# Shaping a nanobody against a DUF1871 protein

A phenylalanine sits in a loop between nearby aspartates, an oily ring in acidic surroundings. It typifies this site on the target, a DUF1871 domain-containing protein from Bacillaceae, where aromatic side chains mingle with negative charges.

Target sequence: MDKTVKLNIELGGILREWDPFAVGSDFYDTESADAIYAVHQLDDADQLAARIKEIYEFSFDAELSFENCRPIAVRLLQVKHHSACEL

Starting nanobody: QVQLQESGGGSVQAGGSLTLSCAASGYTSSIRGYGWFRQAPGKENEGVAAIIIRRGRTTYADSVKGRFTISRDNAKDTVYLRMNSLKPEDTAIYYCASADTGKDVKALFQYWGQGTQVTVSS

In silico complex, binder last:
Amino acid sequence: MDKTVKLNIELGGILREWDPFAVGSDFYDTESADAIYAVHQLDDADQLAARIKEIYEFSFDAELSFENCRPIAVRLLQVKHHSACEL
Amino acid sequence: QVQLQESGGGSVQAGGSLTLSCAASGYTSSIRGYGWFRQAPGKENEGVAAIIIRRGRTTYADSVKGRFTISRDNAKDTVYLRMNSLKPEDTAIYYCASADTGKDVKALFQYWGQGTQVTVSS
């Protein structure tokens, strides 16, 4: 399996579990795809958290605190950086 | 504040169809989205479908994709769930919910109807 595909599957699993609006894990396919793209573009947890907040708030027309988003951003970056160390 | 009333539930054979309706009243100008949830006996409440008004964003549980369609009357405070190819596993009480999503969101959906029973026999 391609490393990028394997990474994206792992990132997607983390984002499914998150369910920040308590609507169900299946409800975020569009948002998780955009968040995964952001993981590939950003290495800073605060910048990624801000982007994730923006993505989800835009889609659901609702407020989502930075403090809710930062832990998920940290987890996603840990997975990305671990994957980069495994050739 | 917001009141929601479901209708259209009933009994149907597997493979059949039903359409649920949800009429909203009260402070409906504050509604930013609608959802359908269901609870089967002995199971937790689960999301079925949602629509966000501003973007027209619709989303569905994996178990109902391709079979169920959420829609909203463009002129009115009414949301629908068209359910096709029904399975016995779809048997549940179906609840309409609405989101006033501008503030203090721990859960997107804050107002709930009383539910309508859907029973699918094999």

That ring is the target's Phe27, and the binder's CDR2 loop meets it along with target Phe58 and Phe60. CDR3 covers target Phe21 and Val23. All structures and outcomes here are computed from predicted interfaces, not measured. Each variant is made from, and compared with, the best design so far, called the baseline.

## 1. Leu108Arg

Leu108Arg in CDR3 greatly reduces predicted binding. The leucine rests against target Phe21 and Val23 and shares a backbone hydrogen bond with Phe21. With arginine, no reliable complex is predicted, probably because a charge suits this oily patch poorly.

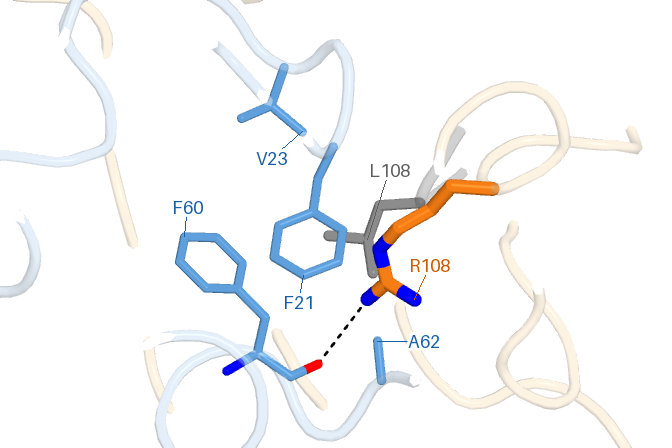
Leu108Arg near target Phe21 and Val23, with the old side chain gray, the new one orange and target residues blue. In every panel, a dashed line is a polar contact in that particular model; the discussion ignores those that don't recur across predictions.

## 2. Gly102Arg + Asp104Pro

Gly102Arg + Asp104Pro, both in CDR3, improves predicted binding. Where glycine only grazes target Glu63, arginine forms a backbone hydrogen bond with it and a salt bridge to target Asp61. Proline replaces an aspartate that has no steady partner and settles against target Phe21 and Ala62. Either substitution could be responsible, and both enter the baseline.

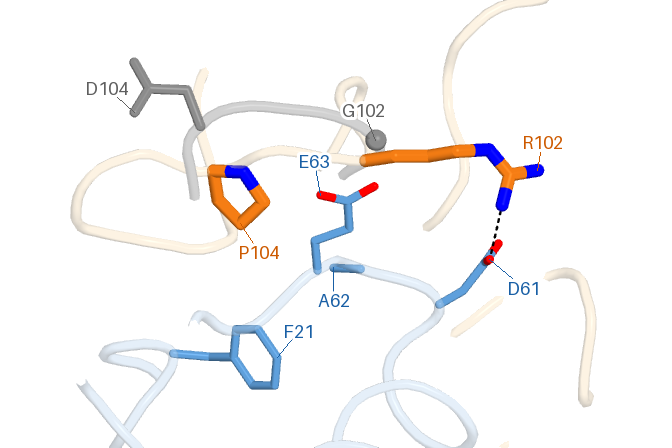
Gly102Arg + Asp104Pro with target Phe21, Asp61, Ala62 and Glu63.

## 3. Arg57Tyr + Arg102Glu

With Arg57Tyr in CDR2 and Arg102Glu in CDR3, predicted binding is sharply reduced. The arginines form salt bridges to target Glu31 and Asp61, respectively, and the variant cannot be placed with confidence. Glutamate may be repelled by the acidic surface, but this pair cannot separate the two effects.

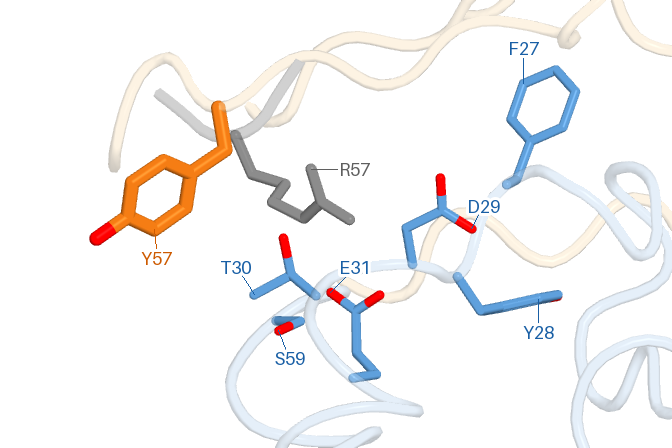
Arg57Tyr laid onto the earlier design's pose, near target Phe27, Glu31 and Ser59.

## 4. Arg55Phe + Leu108Lys

Arg55Phe + Leu108Lys reduces predicted binding severely. In the baseline, CDR2's Arg55 lies against target Phe58, and Leu108 covers target Phe21 and Val23. The variant has no dependable binding geometry. A charge at 108 is again suspect, though the phenylalanine may contribute.

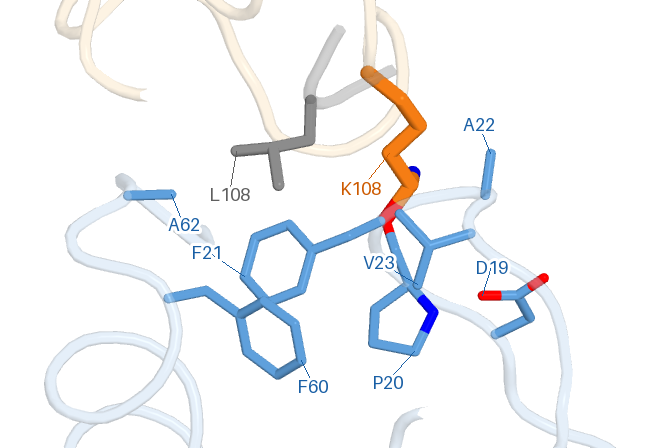
Leu108Lys beside target Phe21, Val23 and Phe60.

## 5. Arg102Lys

Arg102Lys leaves predicted binding essentially unchanged. Lysine keeps both the salt bridge to target Asp61 and the backbone hydrogen bond to Glu63, so either long, positive side chain seems to serve. The baseline retains arginine.

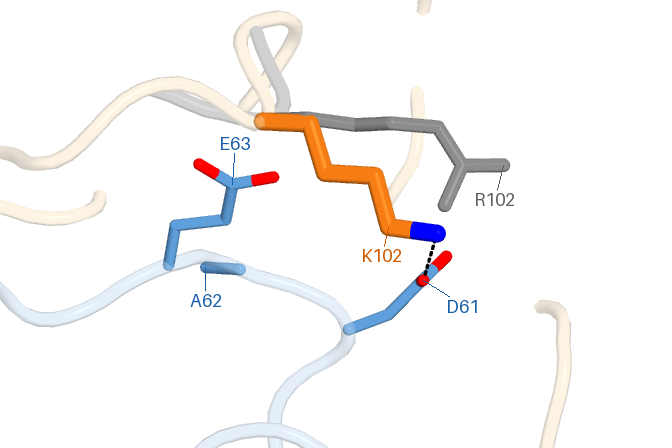
Arg102Lys with target Asp61, Ala62 and Glu63.

## 6. Lys103Glu + Ala107Ser

After Lys103Glu + Ala107Ser in CDR3, predicted binding is about the same. Residue 103 still leans on target Glu63 despite now sharing its charge, and serine, like alanine, only brushes target Phe21 and Ala22. Nearby like charges apparently need not be costly. Neither substitution is kept.

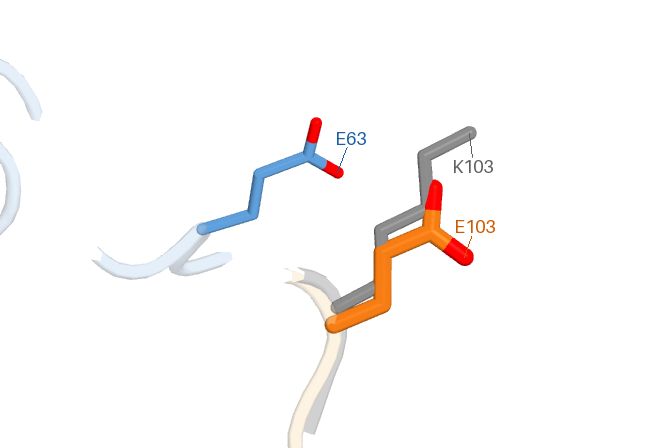
Lys103Glu next to target Glu63.

## 7. Ile52Leu

Ile52Leu in CDR2 strongly reduces predicted binding. Both isomers touch target Phe60, but binder Thr59 loses its hydrogen bond to the backbone of target Phe27, and binder Ala61 loses contact with that residue too. Moving one branch point may be enough to disturb how the neighboring positions sit.

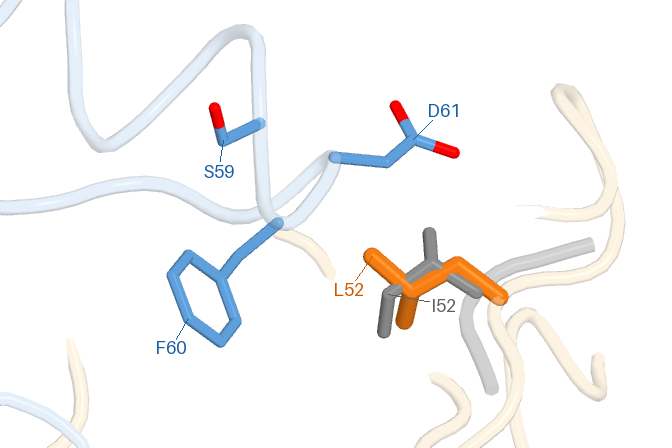
Ile52Leu with target Ser59, Phe60 and Asp61.

## 8. Thr59Ala + Val105Pro

With Thr59Ala + Val105Pro, predicted binding is improved, and the pair joins the baseline. In CDR2, alanine stays against target Phe27 but gives up threonine's hydrogen bond to that residue's backbone and its contact with target Phe60. Position 105 in CDR3 has no steady partner before or after. These contacts do not explain the gain, although proline might stiffen the loop.

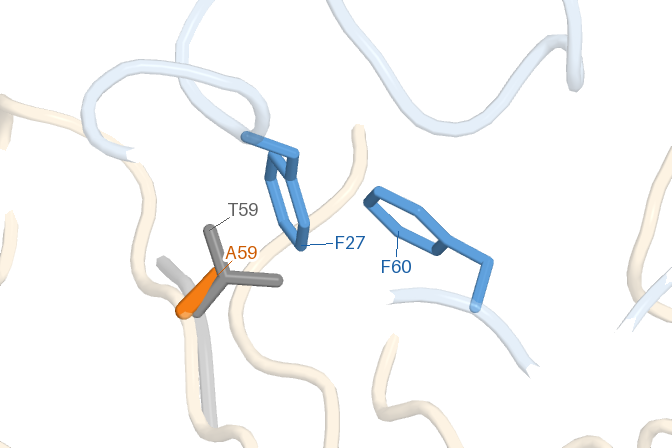
Thr59Ala near target Phe27 and Phe60.

## 9. Arg55Leu

Arg55Leu makes no appreciable difference to predicted binding and is not carried forward. Leucine lies against target Phe58 as arginine does, suggesting that this contact needs hydrocarbon more than charge.

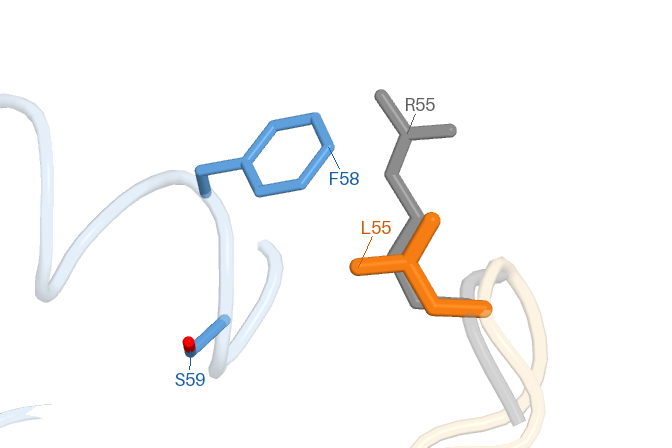
Arg55Leu beside target Phe58 and Ser59.

## 10. Arg55Pro + Phe109Tyr

Arg55Pro + Phe109Tyr brings a large reduction in predicted binding. The original residues touch target Phe58 and Val23, respectively, whereas the variant yields no trustworthy complex. Proline could distort CDR2, or the added hydroxyl in CDR3 could be ill suited to a nonpolar contact.

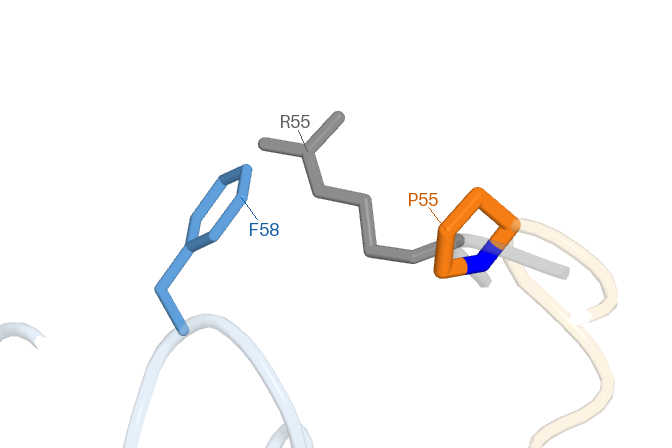
Arg55Pro near target Phe58.

## 11. Ile52Val + Lys103Asn

For Ile52Val + Lys103Asn, predicted binding is greatly reduced. Valine still meets target Phe60, and asparagine, like lysine in this baseline, skims target Glu63. The losses lie elsewhere: binder Arg102 drops its backbone hydrogen bond to Glu63, and Pro104 leaves target Phe21 and Ala62. The Ile52Leu result makes valine the likelier cause, without proving it.

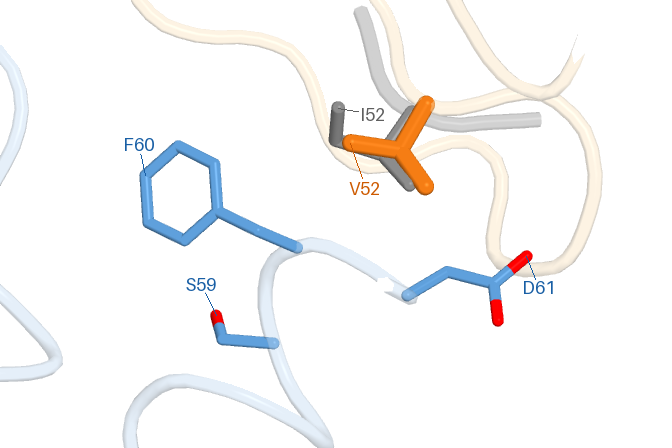
Ile52Val with target Ser59, Phe60 and Asp61.

## 12. Ala107Pro

Ala107Pro reduces predicted binding. Both residues make only glancing contact with target Phe21 and Ala22, but binder Pro104 no longer rests on Phe21. Proline's restricted backbone may bend CDR3 away from its preferred shape.

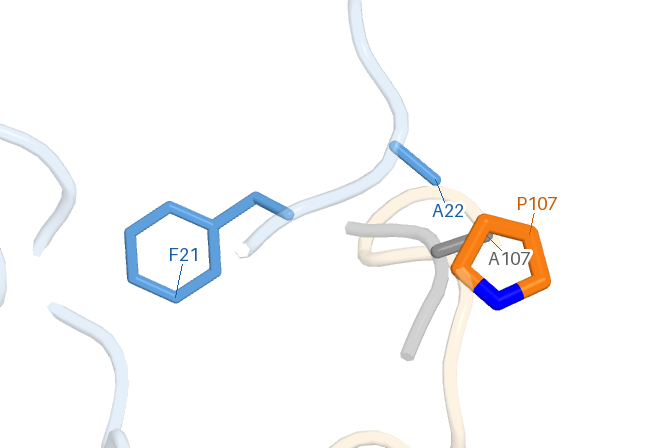
Ala107Pro beside target Phe21 and Ala22.

## 13. Leu108Asp

With Leu108Asp, predicted binding is drastically reduced. Leucine's fit against target Phe21 and Val23 gives way to a complex too uncertain to interpret. Both signs of charge now fare badly here, which points to a need for a nonpolar side chain.

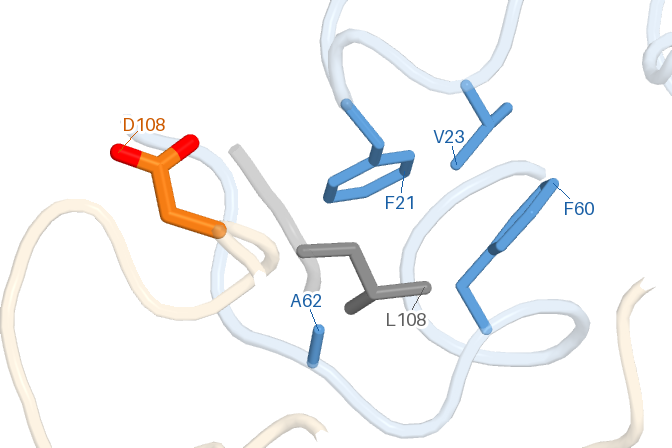
Leu108Asp near target Phe21, Val23 and Phe60.

## 14. Ala59Phe

Ala59Phe leaves predicted binding roughly level. The ring keeps alanine's contact with target Phe27 and also reaches target Ser59 and Phe60. Meanwhile, binder Arg57 trades its hydrogen bond to the Phe27 backbone for bonds to target Thr30 and Ser59. The extra contact brings no clear benefit, and alanine stays.

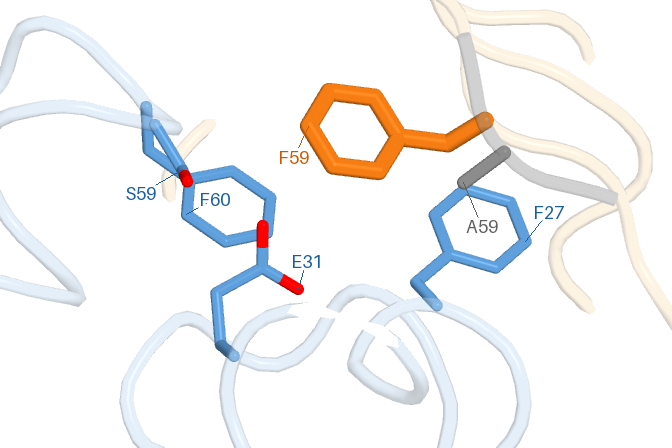
Ala59Phe with target Phe27, Ser59 and Phe60.

## 15. Arg57Ile

Arg57Ile results in reduced predicted binding. Arginine offers a salt bridge to target Glu31 and a hydrogen bond to the Phe27 backbone, while isoleucine merely touches target Ser59. That packing seems too little to replace the polar interactions.

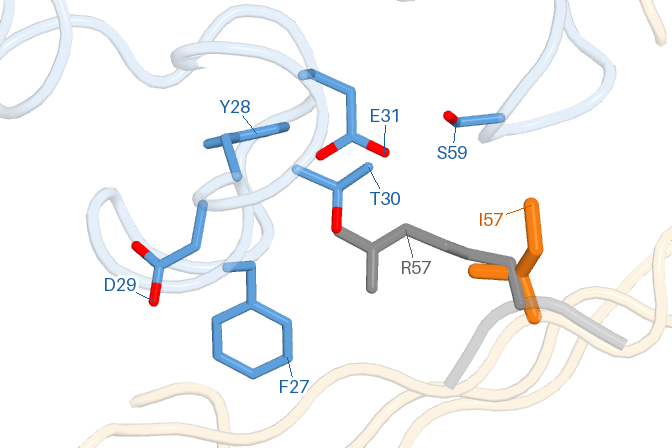
Arg57Ile near target Phe27, Glu31 and Ser59.

## 16. Lys106Tyr

Lys106Tyr in CDR3 reduces predicted binding. Lysine lies against target Ala22, but tyrosine only skirts target Pro20, Phe21 and Ala22. A rigid ring may follow this loop less closely than a flexible chain can.

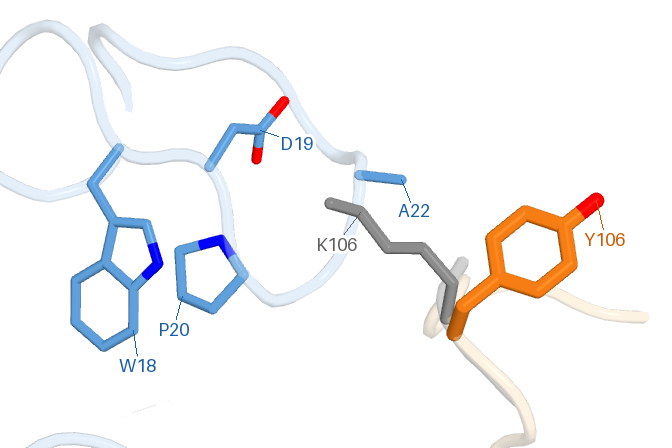
Lys106Tyr beside target Trp18, Asp19, Pro20 and Ala22.

## 17. Arg102Gly

On the reversion Arg102Gly, predicted binding is steeply reduced. In this baseline, arginine makes both its salt bridge and its backbone hydrogen bond with target Glu63. Glycine holds no steady contact, and binder Pro104 also slips off target Ala62. This isolates a contribution from Arg102, plausibly through both its charge and a less floppy backbone.

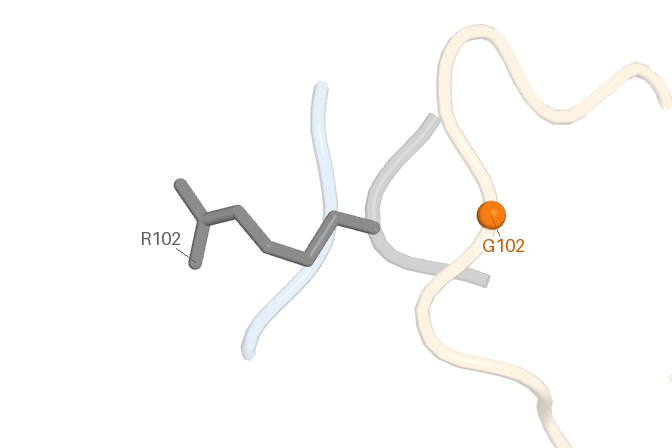
Arg102Gly, with the old binder laid onto the new pose and no target residue close enough to be drawn.

## 18. Arg57Tyr

Arg57Tyr alone improves predicted binding and is adopted. Arginine's salt bridge to target Glu31 and hydrogen bond to the Phe27 backbone give way to a hydrogen bond with Glu31 and packing against target Ser59 and Phe60. Tyrosine appears to succeed by combining a broad ring with the polar tip that isoleucine lacks. This implicates Arg102Glu in variant 3, although the baseline has since changed.

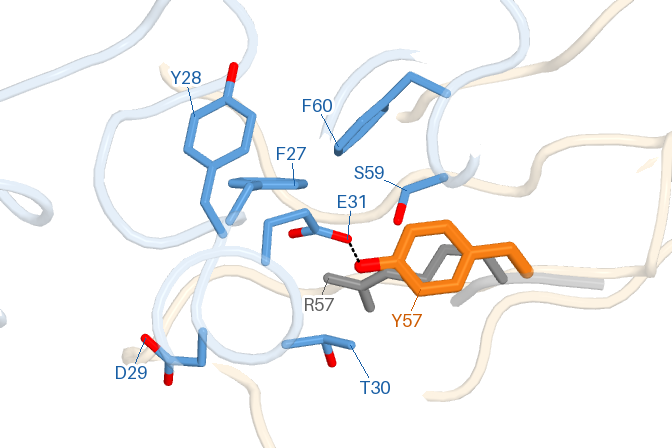
Arg57Tyr with target Glu31, Ser59 and Phe60.

## What this target wants from a binder

The best design is variant 18, carrying Arg57Tyr + Thr59Ala + Gly102Arg + Asp104Pro + Val105Pro. Its predicted binding is greatly improved over the start, and its interface is modelled with confidence.

Final nanobody: QVQLQESGGGSVQAGGSLTLSCAASGYTSSIRGYGWFRQAPGKENEGVAAIIIRRGYTAYADSVKGRFTISRDNAKDTVYLRMNSLKPEDTAIYYCASADTRKPPKALFQYWGQGTQVTVSS

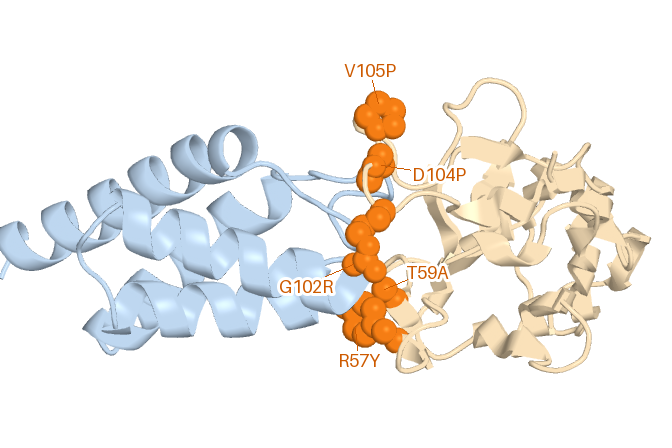
The final complex, with the target pale blue, the binder pale orange and side chains that differ from the start as orange spheres.

The predictions favor a closely fitted nonpolar center. Binder Leu108 covers target Phe21, Val23 and Phe60, while position 52 prefers isoleucine's particular shape against Phe60. Binder Pro104 and Phe109 add packing, though neither is tested alone. Position 57 does best with a ring that can also hydrogen bond to target Glu31.

Around this center, the predictions favor arginine or lysine at binder position 102, facing target Asp61 and Glu63. Binder Arg32 and Arg54 also pair with target Asp61, and framework Asp62 and Lys65 pair with target Arg16 and Asp29, though these four positions are never varied. There is more freedom at binder position 55, which accepts leucine, and at 59, which accepts alanine or phenylalanine.

The computed outcomes argue against a charge at binder position 108, a reshaped side chain at 52, isoleucine at 57, glycine and probably glutamate at 102, tyrosine at 106 and proline at 107.